# Shaping a minibinder against a barstar domain

The target is a barstar (barnase inhibitor) domain-containing protein from Thermomonosporaceae, possibly just one domain of it. Its binding site spans helices and loops, and the binder is a helical miniprotein of 74 residues.

Target sequence: MDELLTERLRPGVYQWRAVPASGAVGGGGWAGRAEEAGWRAFHLDGRRVRDKEAFLRLCAEVFAFPEWFGGNWDALEDCLADLSWAPARAGYVVLYESWAELAEADQCSFRTVLDVFADAVEAWRDTPTPMTVLLPSVGVEVAGVPRLA

Starting binder: GLSDEEIWREYAEINTEVQKIYYKSGDYKLDEIMKKLKEIVKKMRKARSEEERREVLKEGREAFRELKEELKRR

A model of the two together, with the target as the first chain:
Amino acid sequence: MDELLTERLRPGVYQWRAVPASGAVGGGGWAGRAEEAGWRAFHLDGRRVRDKEAFLRLCAEVFAFPEWFGGNWDALEDCLADLSWAPARAGYVVLYESWAELAEADQCSFRTVLDVFADAVEAWRDTPTPMTVLLPSVGVEVAGVPRLA
Amino acid sequence: GLSDEEIWREYAEINTEVQKIYYKSGDYKLDEIMKKLKEIVKKMRKARSEEERREVLKEGREAFRELKEELKRR
Repeated sequence: MDELLTERLRPGVYQWRAVPASGAVGGGGWAGRAEEAGWRAFHLDGRRVRDKEAFLRLCAEVFAFPEWFGGNWDALEDCLADLSWAPARAGYVVLYESWAELAEADQCSFRTVLDVFADAVEAWRDTPTPMTVLLPSVGVEVAGVPRLA
Repeated sequence: GLSDEEIWREYAEINTEVQKIYYKSGDYKLDEIMKKLKEIVKKMRKARSEEERREVLKEGREAFRELKEELKRR
């Protein structure tokens, strides 16, 4: 976590076997520290997300997509590569908690989510404001997603 | 000239307006303008100076002008 905010971590999509310190994940502490360092923090609470439509609605709310957002994977990818309505000074960090709800209920959509996030990370690579996506792991691992040390 | 904050604000307004018109129209003839907008967005992501961002804003203004001209042909 702190390695990201100090730019020692390479931008990427990471799974992470973290047990958050009190207030570090999902609370105001981590997000507040990120924003103080000039990062734009987005918290996706996946507890009630079990299909494509629910995921897209969550993204529209959390990322503050415009009302005309088309509600499809291509539109999501385009919006994540833009974010002109939510500028950052140092970078973007996305935390997707409870991602297993979607992964278990709709595996195809979850794999598409990973592809969309990977594409977004690549769109921001080598820019002044890179993007990193974190998937906190609680006993379930995602094949093909690198672990954060 | 415009401050960096003013450049960002105008860029975001243009970008949002072009996308709004495109997605509400459903007109595939606007696809070429959207392709240009996507390249402009990419340039903005990569811009490292106020001068570079100002040049990208000029491209955004041109794309918006092209969109308005295309709509008049309807």

The site offers the target's acidic E67, D78, D82 and D126, aromatic W68 and W124, polar S84 and T127, and nonpolar P66, A81, A123 and P128.

Every structure and change in binding here is computed, not measured. Each trial mutates the reference, meaning the best design so far, and is compared with it. Residues belong to the binder unless marked as the target's.

## Trial 1: W8→R and Q19→R

Q: Do W8→R and Q19→R strengthen predicted binding?

A: Yes, predicted binding is far stronger, and this becomes the reference. On helix 1, Q19 rests against target W68 and hydrogen-bonds to target D82. R19 keeps the packing and forms a salt bridge with that aspartate. Position 8 has no lasting target contact either way, so the charge pairing is the likelier cause, though neither mutation is tested alone.

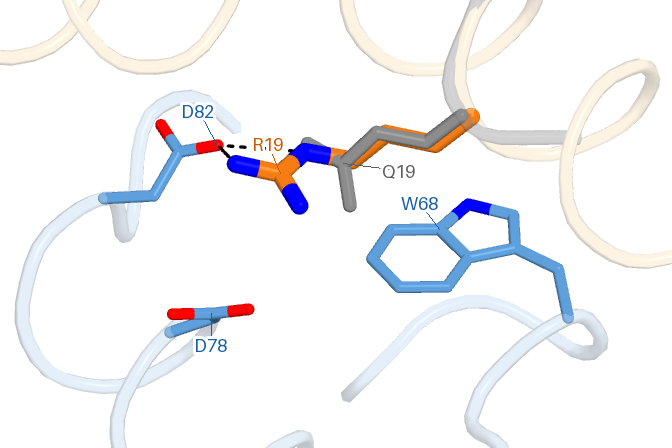
Q19→R beside target W68, D78 and D82, with the old side chain gray, the new one orange and target residues blue. Here and below, any dashes link polar atoms that lie close in one sampled model; a bond that most other predictions lack is treated as absent in the text.

## Trial 2: Y23→I, A47→V and R48→K

Q: Is the design expected to bind better with Y23→I, A47→V and R48→K?

A: No, it is predicted to bind far worse, and the reference stands. Y23 lies against target W68, while the loop's R48 hydrogen-bonds to the backbone of target D126 and leans on target P128, which A47 only grazes. The variant cannot be placed reliably. Losing the aromatic ring or arginine's branched tip could be responsible.

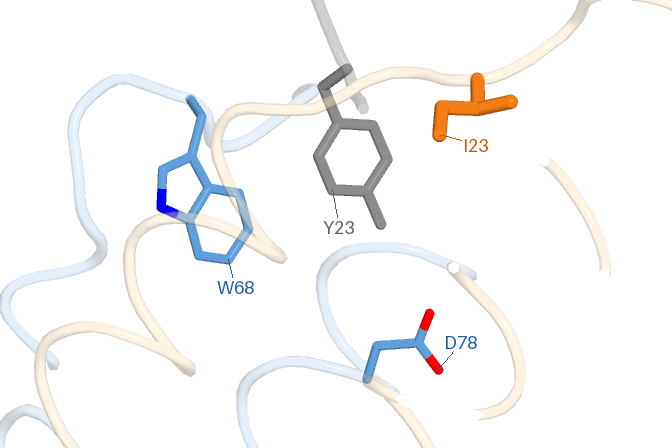
Y23→I overlaid on the reference pose, near target W68 and D78.

## Trial 3: T16→M, V41→Q and R48→S

Q: Should we worry about predicted binding with T16→M, V41→Q and R48→S?

A: Yes, it is predicted to worsen greatly, so none is kept. M16 retains threonine's contact with target P66 and adds target W85, and Q41 meets target D82 as valine does. S48, however, loses the bond to target D126 and only brushes target P128. That loss is a plausible cause, although the other mutations may contribute.

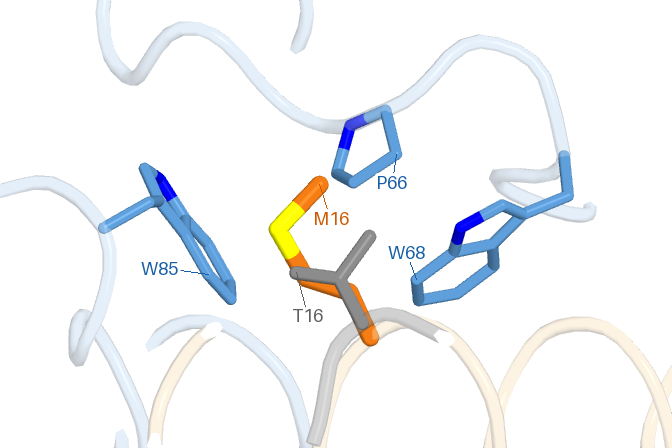
T16→M with target P66, W68 and W85.

## Trial 4: R45→W and K46→R

Q: If we make R45→W and K46→R, do we lose predicted affinity?

A: Yes, computed affinity falls steeply, and both are dropped. On helix 2, R45 hydrogen-bonds to the backbone of target A81 and A123, nestling against them and target W124. K46 merely skims target T127 and P128. The variant's placement is uncertain, but tryptophan probably cannot reproduce arginine's spread of hydrogen bonds.

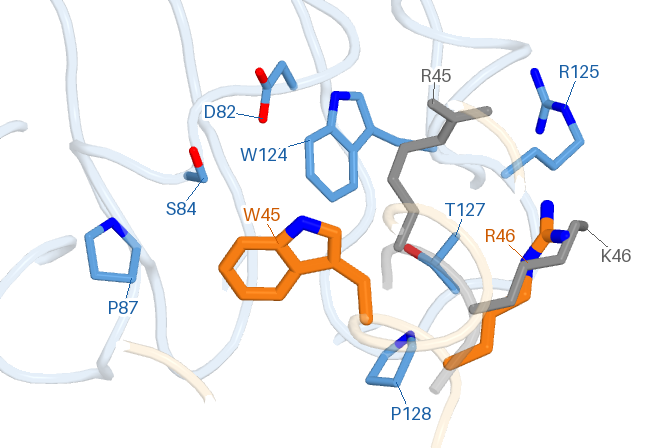
R45→W and K46→R among target residues including D82, W124, T127 and P128.

## Trial 5: K38→I and R48→I

Q: What is the verdict on K38→I and R48→I?

A: Unfavorable: predicted binding is much weaker, and the reference stays. Isoleucine's hydrocarbon side chain can supply neither K38's salt bridge to target D78 nor R48's hydrogen bond to target D126. No dependable complex emerges, and either loss might matter.

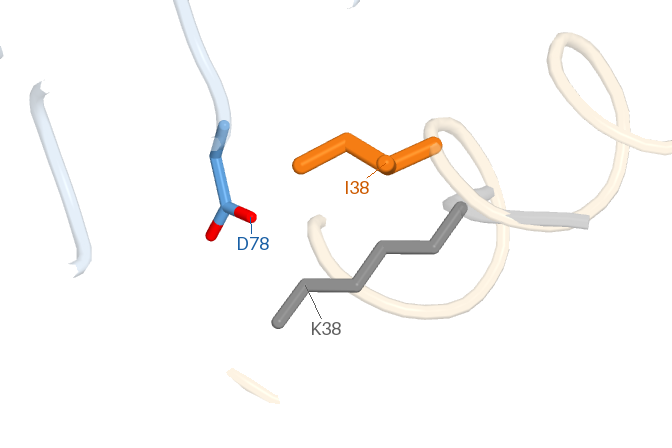
K38→I with target D78.

## Trial 6: N15→D, R19→K and R45→S

Q: Do N15→D, R19→K and R45→S tighten modelled binding?

A: No, modelled binding gets far weaker, and all are discarded. N15 hydrogen-bonds to target D82 and S84, and R19 pairs with the same aspartate. With no trustworthy pose for the variant, we can only infer causes: D15 may repel target D82, lysine may pair with it differently, and S45 seems too short to replace arginine's bonds to the target backbone.

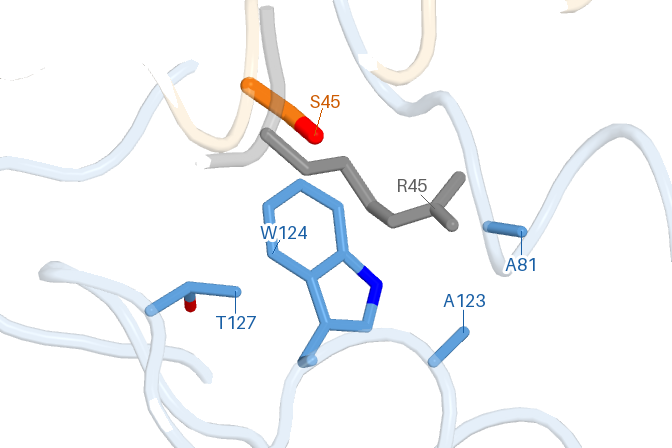
R45→S overlaid on the reference pose, near target A81, A123, W124 and T127.

## Trial 7: T16→R and V41→M

Q: Is binding predicted to be better with T16→R and V41→M?

A: No, the prediction is far worse, so neither carries forward. T16 sits against target P66, and V41 against target D82. Both replacements are longer, and the variant finds no convincing position on the target. Methionine may crowd a space suited to valine, but arginine's effect cannot be separated out.

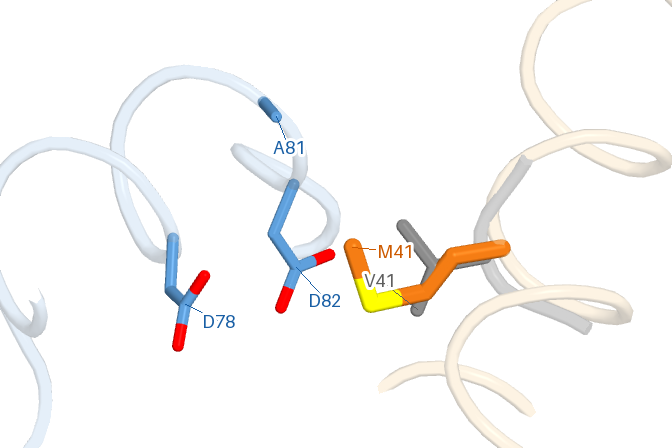
V41→M with target D78, A81 and D82.

## Trial 8: T16→Q, K20→E and K68→L

Q: Are T16→Q, K20→E and K68→L cause for concern?

A: No, they seem to leave predicted binding alone, and the reference is unchanged. Q16 touches target W85 as well as target P66, E20 keeps lysine's contact with target W68, and binder position 68 stays out of the interface. K38 loses its salt bridge to target D78 while R19 gains one, which may compensate.

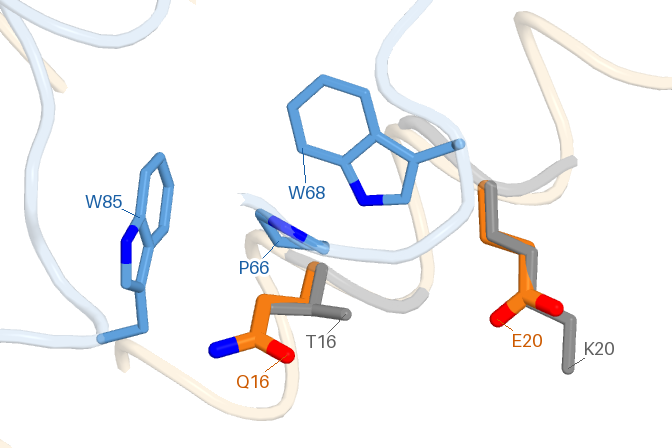
T16→Q and K20→E with target P66, W68 and W85.

## Trial 9: K38→A, R45→K and A47→V

Q: Do K38→A, R45→K and A47→V cost us computed affinity?

A: Yes, computed affinity drops sharply, and none is adopted. The variant has no reliable pose. Alanine cannot keep K38's bridge to target D78, while A47 has little contact to lose. K45 preserves the charge but lacks arginine's flat array of hydrogen-bond donors, which the backbone of target A81 and A123 may require.

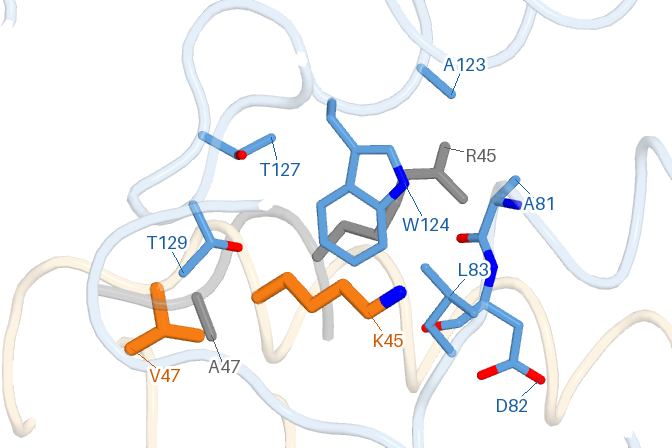
R45→K and A47→V overlaid on the reference pose, near target residues including A81, A123 and W124.

## Trial 10: Y23→E and R48→L

Q: How do the predictions judge Y23→E and R48→L?

A: Unfavorably: expected binding is far weaker, and the reference holds. Glutamate replaces the ring lying against target W68 with a negative charge near an acidic surface. Leucine's side chain cannot make R48's bond to target D126. Both explanations are plausible, but the modelled complex is too uncertain to decide between them.

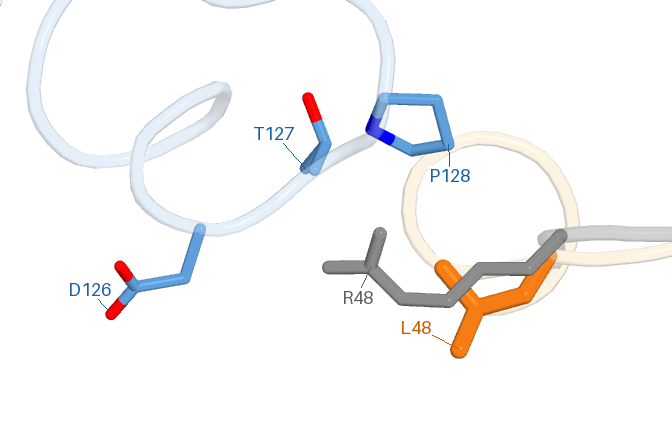
R48→L with target D126, T127 and P128.

## Trial 11: T16→N

Q: Does T16→N strengthen predicted binding?

A: Yes, predicted binding is stronger, and N16 joins the reference. Threonine's packing against target P66 gives way to a hydrogen bond with target W68. This lone mutation earns the credit. Asparagine's amide probably has a suitable reach, since the longer glutamine in trial 8 makes no such bond.

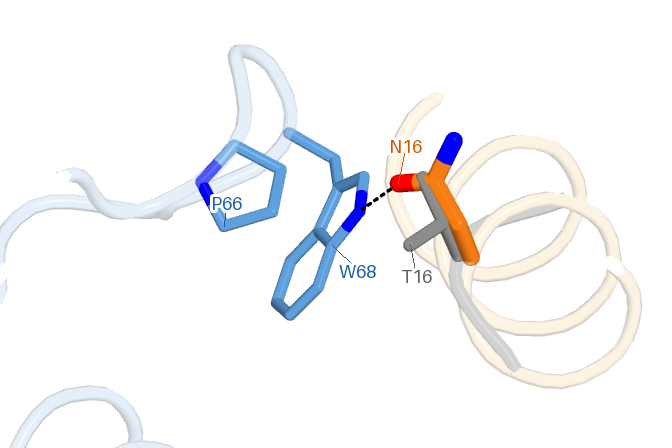
T16→N with target P66 and W68.

## Trial 12: K20→Y and Y23→F

Q: Should we expect better binding with K20→Y and Y23→F?

A: No, binding is computed to be much worse, and both are set aside. In the reference, K20 and Y23 both press against target W68. In the variant the binder shifts, leaving Y20 without a steady partner and F23 against target P87. Tyrosine's hydroxyl at 23 may matter, or a ring at 20 may not fit.

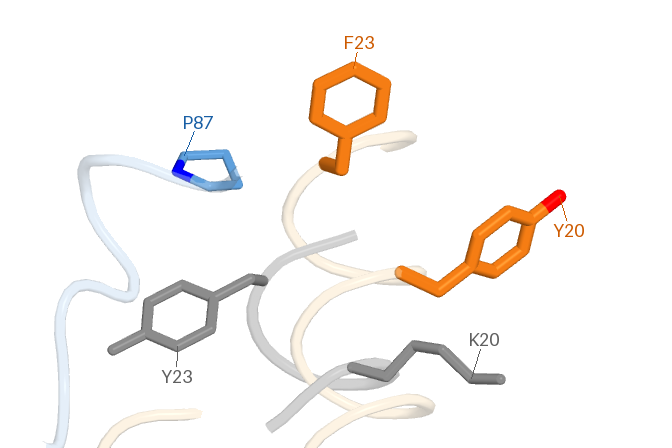
K20→Y and Y23→F with target P87, the old binder overlaid on the new pose.

## Trial 13: G1→S, G60→L and A63→L

Q: Need we worry about G1→S, G60→L and A63→L?

A: No, they are predicted to enhance binding, and all enter the reference. None of these positions holds a target contact before or after, so contacts do not explain the gain. Leucine favors helices more than glycine does and offers more packing surface than alanine, so L60 and L63 may steady helix 3.

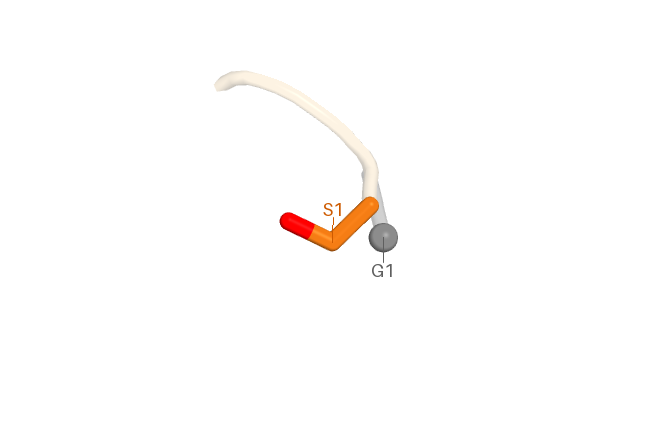
G1→S, with no target residue close enough to draw.

## Trial 14: V18→I

Q: If we make V18→I, does predicted affinity suffer?

A: No, predicted affinity holds about level, and the reference keeps V18. Although next to R19 on helix 1, neither side chain engages the target consistently, so the extra carbon apparently adds nothing at the interface.

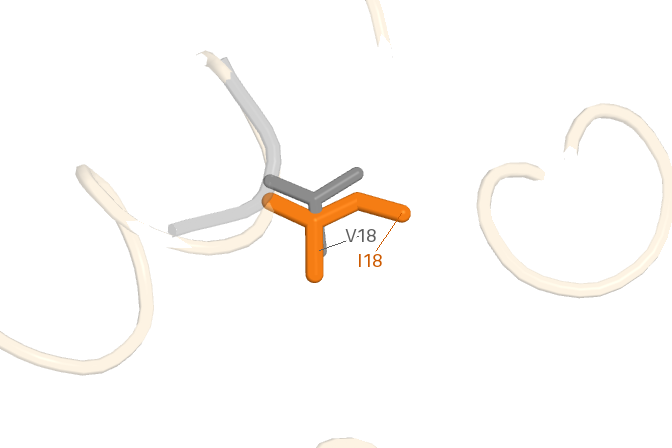
V18→I, with no target residue within drawing distance.

## Trial 15: K46→R and S49→N

Q: What is the verdict on K46→R and S49→N?

A: Indifferent: computed binding hardly changes, and neither is retained. R46 grazes target T127 and P128 as lysine does, and loop position 49 has no stable partner. R48 loses its packing against target P128 at no evident cost. Tolerance of R46 here points to R45→W as the likely problem in trial 4.

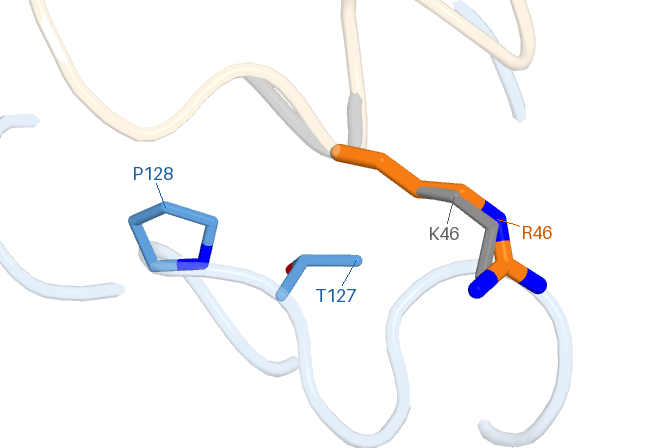
K46→R with target T127 and P128.

## Trial 16: A12→Q

Q: Does A12→Q make modelled binding stronger?

A: No, modelled binding stays about the same, so A12 remains. Both residues rest against target S84 from helix 1. There seems to be room for glutamine, but its amide gains no hydrogen bond to the target.

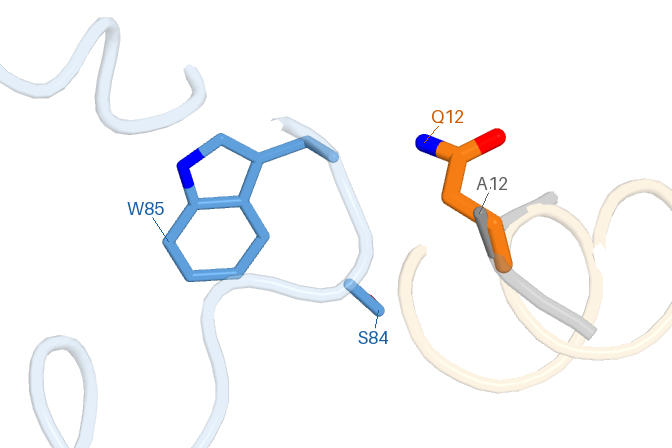
A12→Q with target S84 and W85.

## Trial 17: K24→E

Q: Is the design predicted to bind better with K24→E?

A: No, the prediction is much the same, and K24 stays. Neither side chain makes a persistent target contact from this spot on helix 1, which probably explains why reversing the charge matters so little.

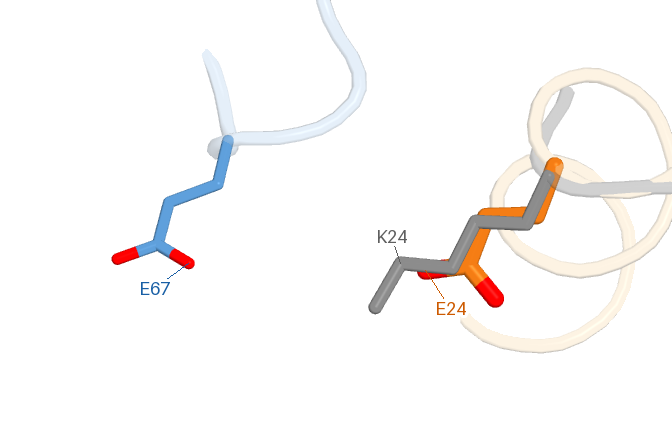
K24→E with target E67.

## Trial 18: R19→V and R45→V

Q: Should R19→V and R45→V concern us?

A: Yes, binding is predicted to weaken severely, so both arginines stay. V19 still touches target W68 but loses the salt bridge to target D82. V45 touches target W124 but no longer bonds to target A81 and A123. N15 also loses its bond to target S84. Nonpolar contact apparently cannot replace this polar network.

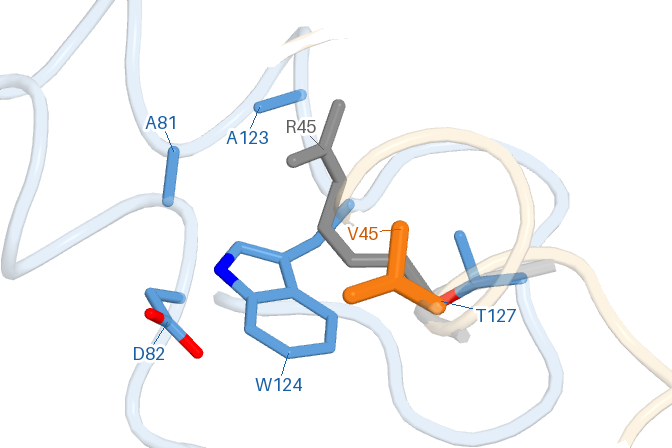
R45→V with target A81, D82, A123, W124 and T127.

## Trial 19: S1→G and K20→E

Q: Do we give up predicted affinity with S1→G and K20→E?

A: No, predicted affinity is roughly preserved, and the reference stands. E20 lies against target W68 as lysine does, suggesting that this contact depends little on charge. Position 1 remains unengaged, and its reversal hints that trial 13's gain comes from one or both leucines.

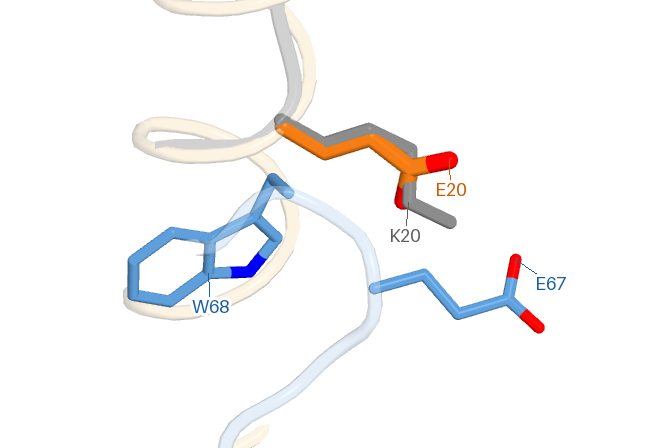
K20→E with target E67 and W68.

## What this target wants from a binder

The best design comes from trial 13 and carries G1→S, W8→R, T16→N, Q19→R, G60→L and A63→L. It is predicted to bind far better than the start, with a confidently modelled interface.

Final binder: SLSDEEIRREYAEINNEVRKIYYKSGDYKLDEIMKKLKEIVKKMRKARSEEERREVLKELRELFRELKEELKRR

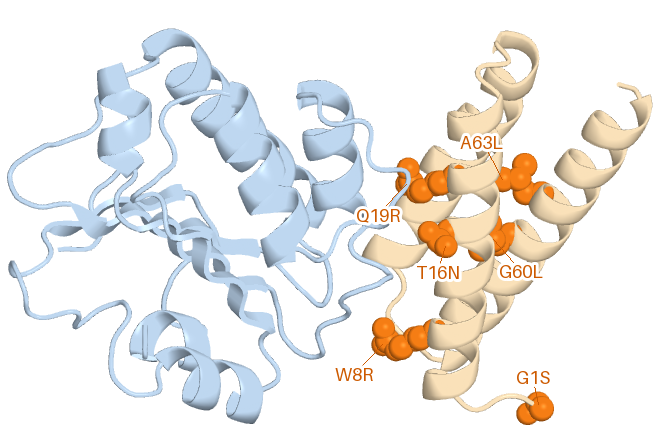
The final complex, with the target pale blue, the binder pale orange and side chains that differ from the start as orange spheres.

The predictions favor arginines that combine polar bonds with packing. R19 pairs with target D82 while resting on target W68. R45 bonds to the backbone of target A81 and A123 beside target W124, and R48 reaches the backbone of target D126. Every variant replacing any of them fares far worse, though always with other mutations present.

They also favor short amides on helix 1, with N15 bonding to target D82 and S84, and N16 to target W68. Aromatic Y23 against target W68 and compact V41 against target D82 look worth keeping, again judging from combined mutations. Leucines at 60 and 63 may help by supporting the fold.

Positions 1, 12, 18, 24, 46, 49 and 68 accept the substitutions tried, and position 20 accepts glutamate. K38's salt bridge is absent from the final interface and appears dispensable. The predictions argue against trading away the interface arginines, even for lysine, lengthening the side chain at 41, or disturbing the packing around target W68.